Fitting a small helical binder to a SnoaL-like protein

The site on this SnoaL-like protein from Camelimonas poses a problem of mixed chemistry. Aromatic and small aliphatic side chains lie among charged groups and exposed backbone, spread over helices and loops. A binder has to cover the greasy parts while leaving the polar groups either a partner or access to water.

The target sequence is: MGEVDQAAIAADFIRRWRAWAATHDPAGAAAMFADNPTLMSPVFHGPKQSKDYAVAVVCHALAVFENFRYVSEWSSDDGVILGFEANVGPHQLRGVDRFRLDDQGRVTELEVMIRPLNALAEVGERMKARFAASAA

The starting design, an 85-residue minibinder, is: GEEEKEKVKEALRELREAMRKAFKNGFKEEDKEKVAEAMEDLKEALEEAGFSEKRVKKVLLAMGLYYEFGFDFDEDEIFDIIMNN

Structure prediction before any mutation:
């Protein structure tokens, strides 16, 4: 890992992730993750290590968010943080996606934080409805 | 048959109760283990009811999402969704 250019990996990852997120295409989501990524959502009590789960959550969330856009970027040896803004119904929200990457630029961890509480609650209600529908 | 469908409904009820306990107790390891056991029981009930591997996976993923987000559910509503597709 020390021989790999972390800045180049991060920059390439950011380009790929932003491009994928703009399409809202679930078929492309799996390629962005390593084989067994850990997801930490703003609602989870604890981390979940599952690619199927990670893909499902990010795809449902992008469907719930309205006017979604990334507005800031930070990177370091430890990974990438992308700040975002969106709406959910009448609420405006802000959040961050914190990523850790493998040496191929695939996501090994994704942690998501969202504020304020009332917007997060509305995101939760809409996610719940989508989860119910996905059981069909 | 009807016996297999009733087992699915019972598995959903048991899963709901395990999840509610986990939520109340703050998701301790014992509670997580009970939820995992209920998920496996649901998987087996669905398989015995003749659901394809693909359908079983979709249902288990959906219920896992409910658990991980701390959402309660109505077992009759979920049962109807599962059986009417």

All structures and binding effects here are predictions from a model, and none is an experimental measurement. Each trial makes a change to the incumbent, the best design so far, and is compared with it.

1. L61Y changes a leucine in the binder's third helix that rests against target D52 and Y53. The change is predicted to be severely damaging, and the starting design stays. The variant cannot be placed on the target with confidence, so there are no new contacts to inspect. One possibility is that the long, rigid tyrosine does not fit where leucine does.

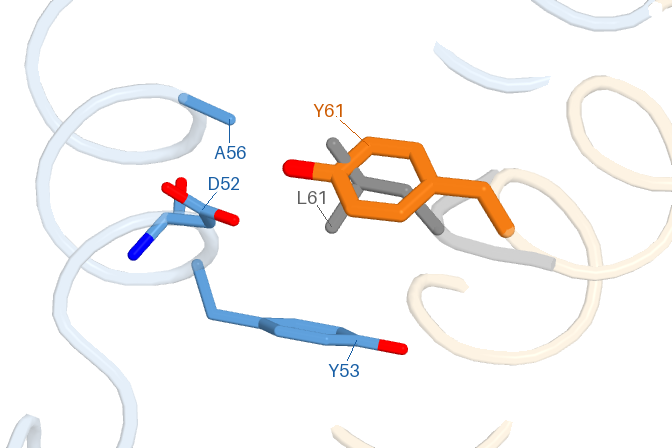
L61Y beside target D52, Y53 and A56, with the old side chain in gray, the new one in orange and target residues in blue. Here and below, any dashes link polar atoms that lie close in one sampled model; the description keeps to bonds found in a majority of the models.

2. F69L alters a residue of the same helix whose ring reaches target S41, V43, F44, V57, M127 and F131. This variant ranks far lower and is dropped. It too has no reliable bound position. Leucine is hydrophobic but smaller than phenylalanine, and probably cannot span a pocket with so many walls.

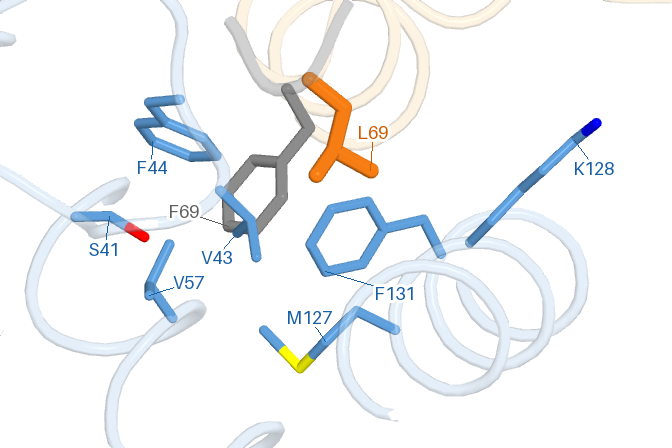
F69L with target S41, V43, F44, V57, M127, K128 and F131.

3. F27R replaces a phenylalanine in a binder loop that leans on target H45. The change is predicted to be advantageous, and the variant becomes the incumbent. The arginine only grazes target F44 and H45, so direct contacts do not explain the gain. A flexible, charged side chain may suit this edge of the interface better than a greasy ring.

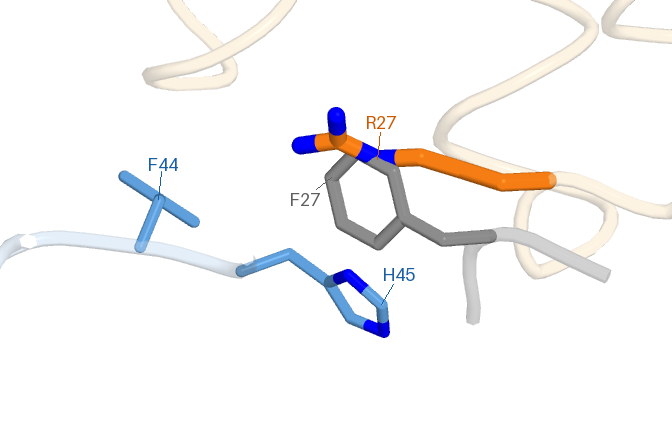
F27R near target F44 and H45.

4. V59I adds one carbon to a third-helix valine that just brushes target A135. The change is predicted to be tolerated, with no real gain, so the incumbent stays. Isoleucine makes the same faint contact, while binder R27 settles against target H45. The extra carbon appears to find little to do.

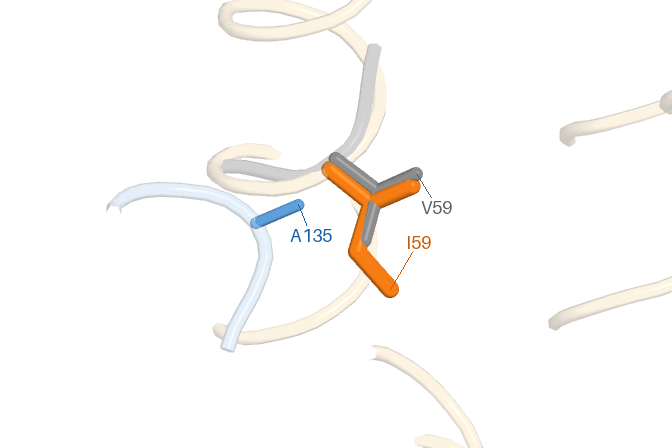
V59I next to target A135.

5. Y66F removes the hydroxyl from a third-helix tyrosine that lies against target K128, F131 and A132 and hydrogen-bonds to the backbone of K128. The variant ranks higher and takes over as incumbent. Phenylalanine keeps all three packing partners without the hydrogen bond, and binder R27 now rests on target H45. The ring seems to be what matters. A partly buried hydroxyl must give up water, and its bond may not have repaid that cost.

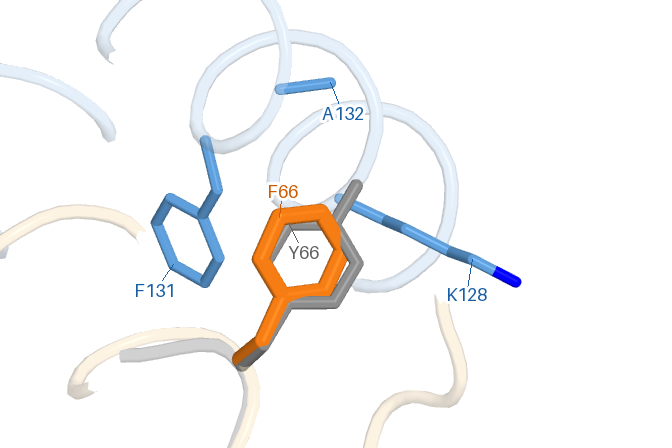
Y66F with target K128, F131 and A132.

6. M63G strips the side chain from a third-helix methionine that has no lasting contact with the target. The change is predicted to destabilize the complex and is not kept. Glycine makes no lasting contact either, which suggests a cause within the binder. Glycine in the middle of a helix tends to loosen it, and this helix presents much of the binding surface.

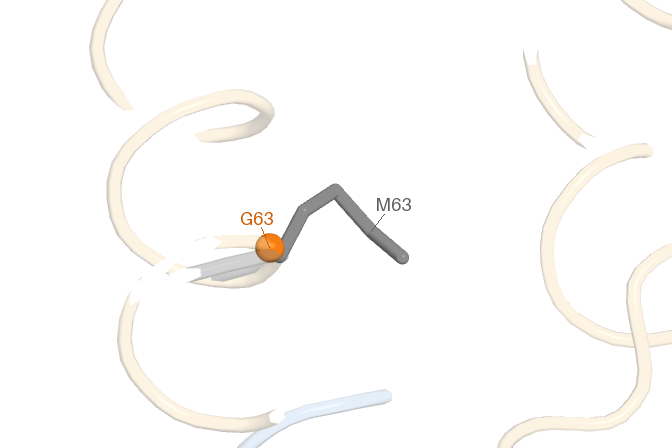
M63G, with no target residue close enough to be drawn.

7. E77Y swaps a glutamate in the binder's fourth helix, in marginal contact with target A132, for an aromatic residue. The variant ranks lower, leaving the incumbent in place. Tyrosine also only skims A132, so the contacts give no explanation. The glutamate's charge or its preference for helices may be useful here.

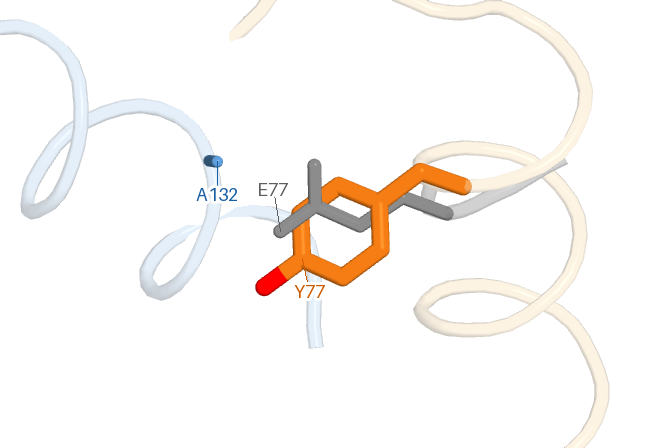
E77Y near target A132.

8. L65I exchanges a third-helix leucine, seated against target Y53 and F131, for its isomer. The predicted damage is large, and leucine stays. Isoleucine keeps both partners, but other contacts disappear: binder K58 loses its hydrogen bond to the backbone of target A136, binder A62 leaves target A135, and binder F69 leaves target F131. Isoleucine branches closer to the backbone, which may shift how the whole helix sits.

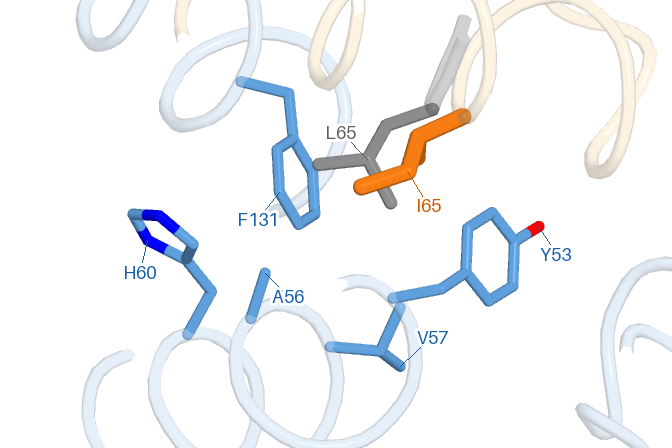
L65I among target Y53, A56, V57, H60 and F131.

9. F69L is tried again, now in a binder carrying F27R/Y66F, where the ring touches target V43, F44, V57, M127 and F131. It ranks far lower and is discarded. Of those partners, leucine retains only F131. Binder R27 moves from target H45 to F44 and binder L65 gains target A56, while binder L61 loses target D52 and binder E68 loses target F44. The pattern supports the idea that leucine leaves this pocket underfilled.

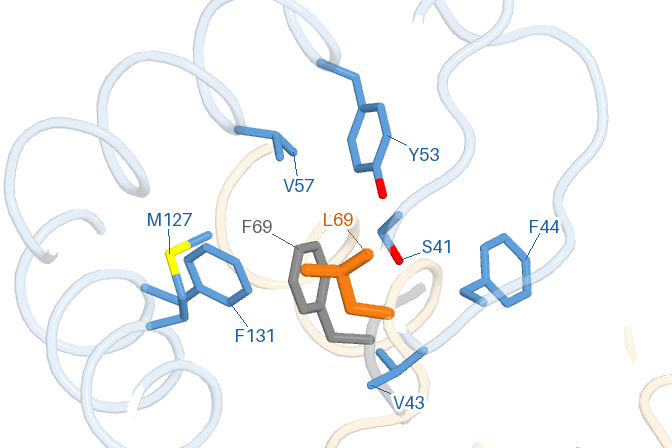
F69L with target S41, V43, F44, Y53, V57, M127 and F131.

10. A62I enlarges a third-helix alanine that sits against target A135. The change is predicted to destabilize the complex strongly, so alanine remains. Isoleucine actually touches more of the target, reaching F131 and S134 as well as A135, and binder F69 picks up target S41. More contact need not mean a better fit: a branched side chain probably crowds a spot where two helices approach closely.

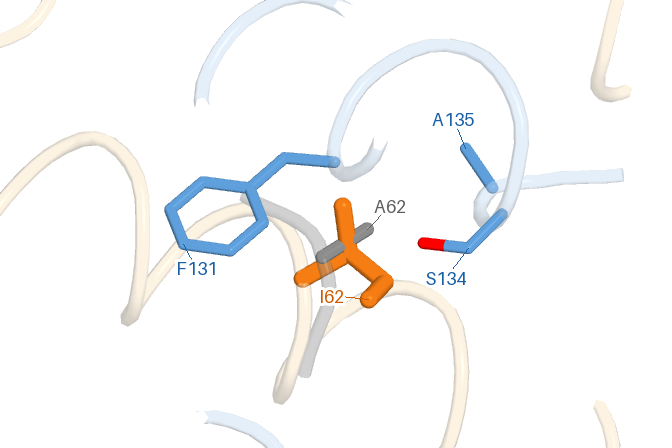
A62I against target F131, S134 and A135.

11. V59L returns to the binder valine that brushes target A135. This variant ranks lower and is set aside. Leucine presses more fully on A135, binder I82 joins it there, and binder F69 reaches target S41. These gains do not account for the outcome. Since isoleucine is tolerated, the trouble may lie in leucine's shape, with its branch farther from the backbone.

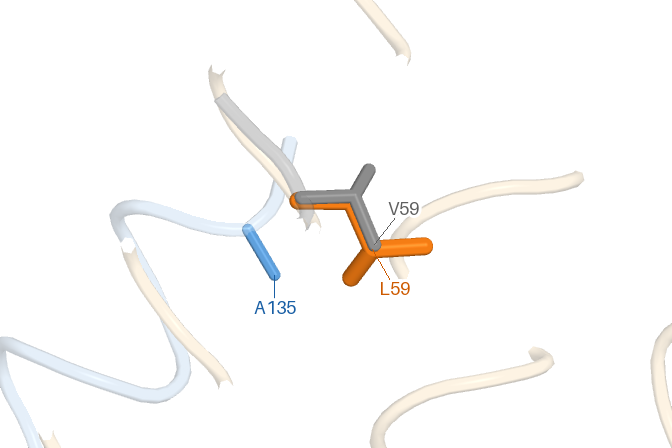
V59L next to target A135.

12. E68G removes a third-helix glutamate that touches target F44, K48 and Y53, forms a salt bridge with K48, and makes a backbone-to-backbone hydrogen bond with target H45. The change is predicted to stabilize the complex, giving a new incumbent. Glycine only grazes target F44, G46 and Y53, but its neighbors rearrange. Binder F23 and R27 now lie against target F44, and R27 trades its packing on target H45 for a hydrogen bond to that residue's backbone. Binder L61 loses target Y53, and binder F69 loses F44. Removing the side chain may let the target loop settle more comfortably against the binder, outweighing the lost salt bridge.

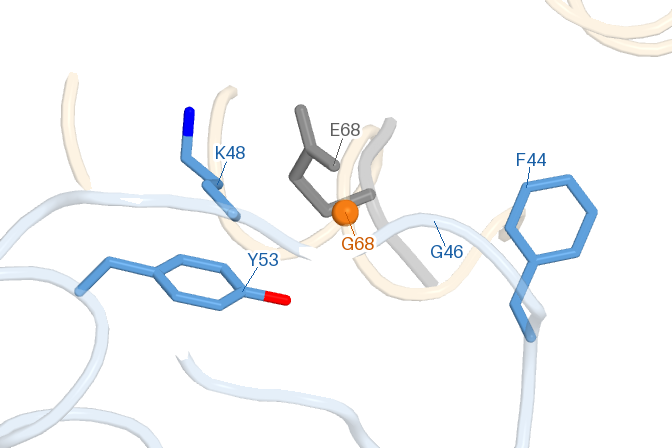
E68G with target F44, G46, K48 and Y53.

13. K58M replaces a third-helix lysine that hydrogen-bonds to the backbone of target A136, the last residue of the chain. The variant ranks far lower, and lysine is retained. Methionine makes only glancing contact with target S134 and A136. Binder K57 gains a salt bridge to target D52, and binder F23 loses target F44. Methionine has a similar reach but no amino group, so the likely loss is a polar anchor at this end of the site.

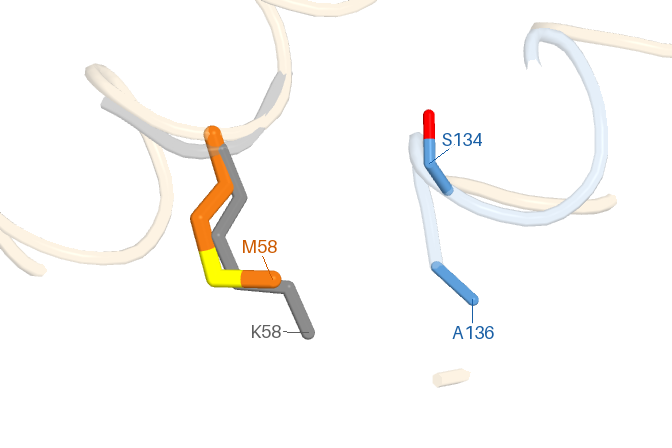
K58M near target S134 and A136.

14. F66N puts a small polar residue in place of the binder ring that lies against target K128, F131 and A132. The change is predicted to be highly damaging and is not carried forward. Asparagine scarcely reaches K128 and F131. Farther away, binder F23 loses target F44, binder R27 loses its bond to target H45, and binder L61 loses target D52. Together with Y66F, this suggests that the position needs a broad nonpolar surface.

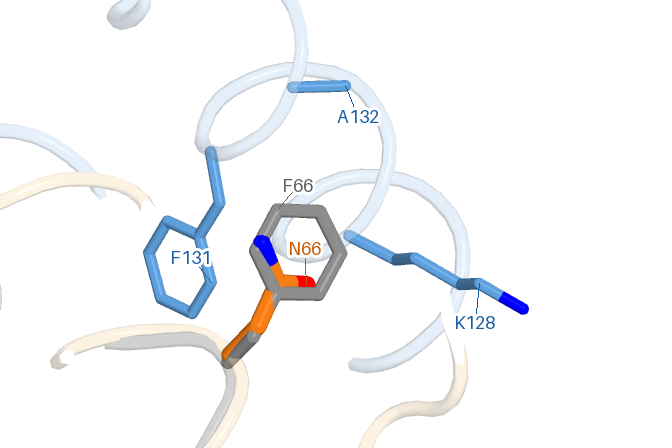
F66N with target K128, F131 and A132.

15. E77I revisits the fourth-helix glutamate at the fringe of target A132. It ranks far lower, and the incumbent is unchanged. No trustworthy bound arrangement emerges, so contacts cannot explain the result. Both replacements tried here exchange a charge for hydrophobic bulk, which may be unfavorable at a position that meets so little of the target.

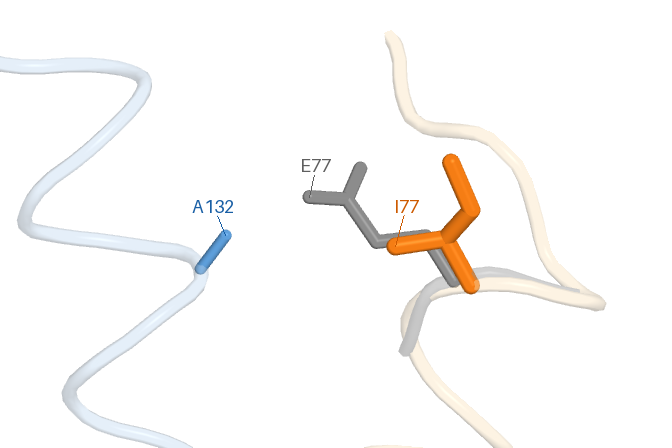
E77I near target A132, with the variant laid onto the earlier design's pose.

16. E4Q neutralizes a glutamate in the binder's first helix that makes no steady contact with the target. The change is predicted to be tolerated but offers no advantage, and is not adopted. Glutamine also stays clear of the target, and its similar size and polarity probably leave the helix undisturbed.

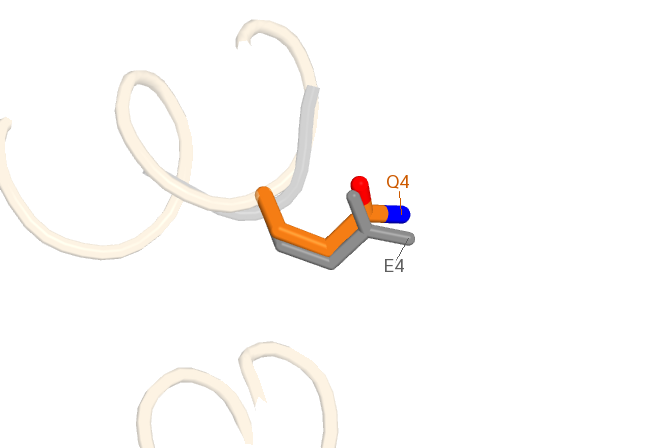
E4Q, with no target residue near enough to be drawn.

The best design overall carries F27R/Y66F/E68G. It ranks far higher than the start, and its interface is predicted with confidence.

Its sequence is: GEEEKEKVKEALRELREAMRKAFKNGRKEEDKEKVAEAMEDLKEALEEAGFSEKRVKKVLLAMGLFYGFGFDFDEDEIFDIIMNN

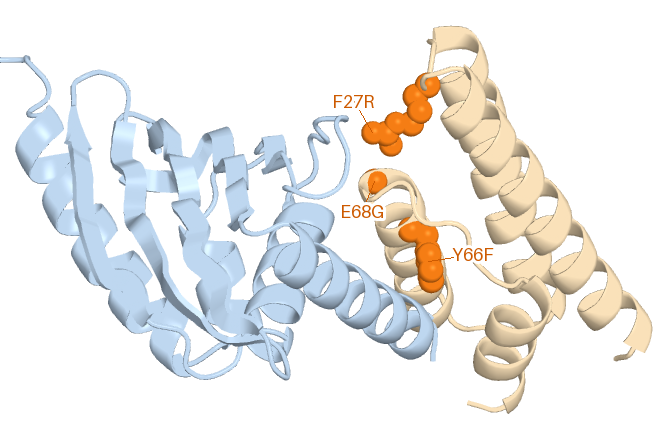
The whole final complex, with the target in pale blue, the binder in pale orange and the side chains that differ from the start as orange spheres.

For this target, the predictions favor a closely fitted hydrophobic face built on the binder's third helix. That means phenylalanine at binder 69 for the pocket lined by target V43, V57, M127 and F131, and at binder 66 against target K128, F131 and A132. They favor leucine at binder 61 and 65, along the target helix bearing D52, Y53 and A56, and a small alanine at binder 62 opposite target A135. Binder F71, I78 and I81 extend this face in the model, though they are untested.

At the edges, the predictions favor polar side chains that reach exposed backbone: binder K58 to target A136 and binder R27 to target H45. Glycine at binder 68 appears to give the target's F44 loop room. They weigh against shrinking the rings at binder 66 and 69, bulk at 61 or 62, isoleucine at 65, leucine at 59, glycine at 63, and hydrophobic replacements for binder K58 or E77.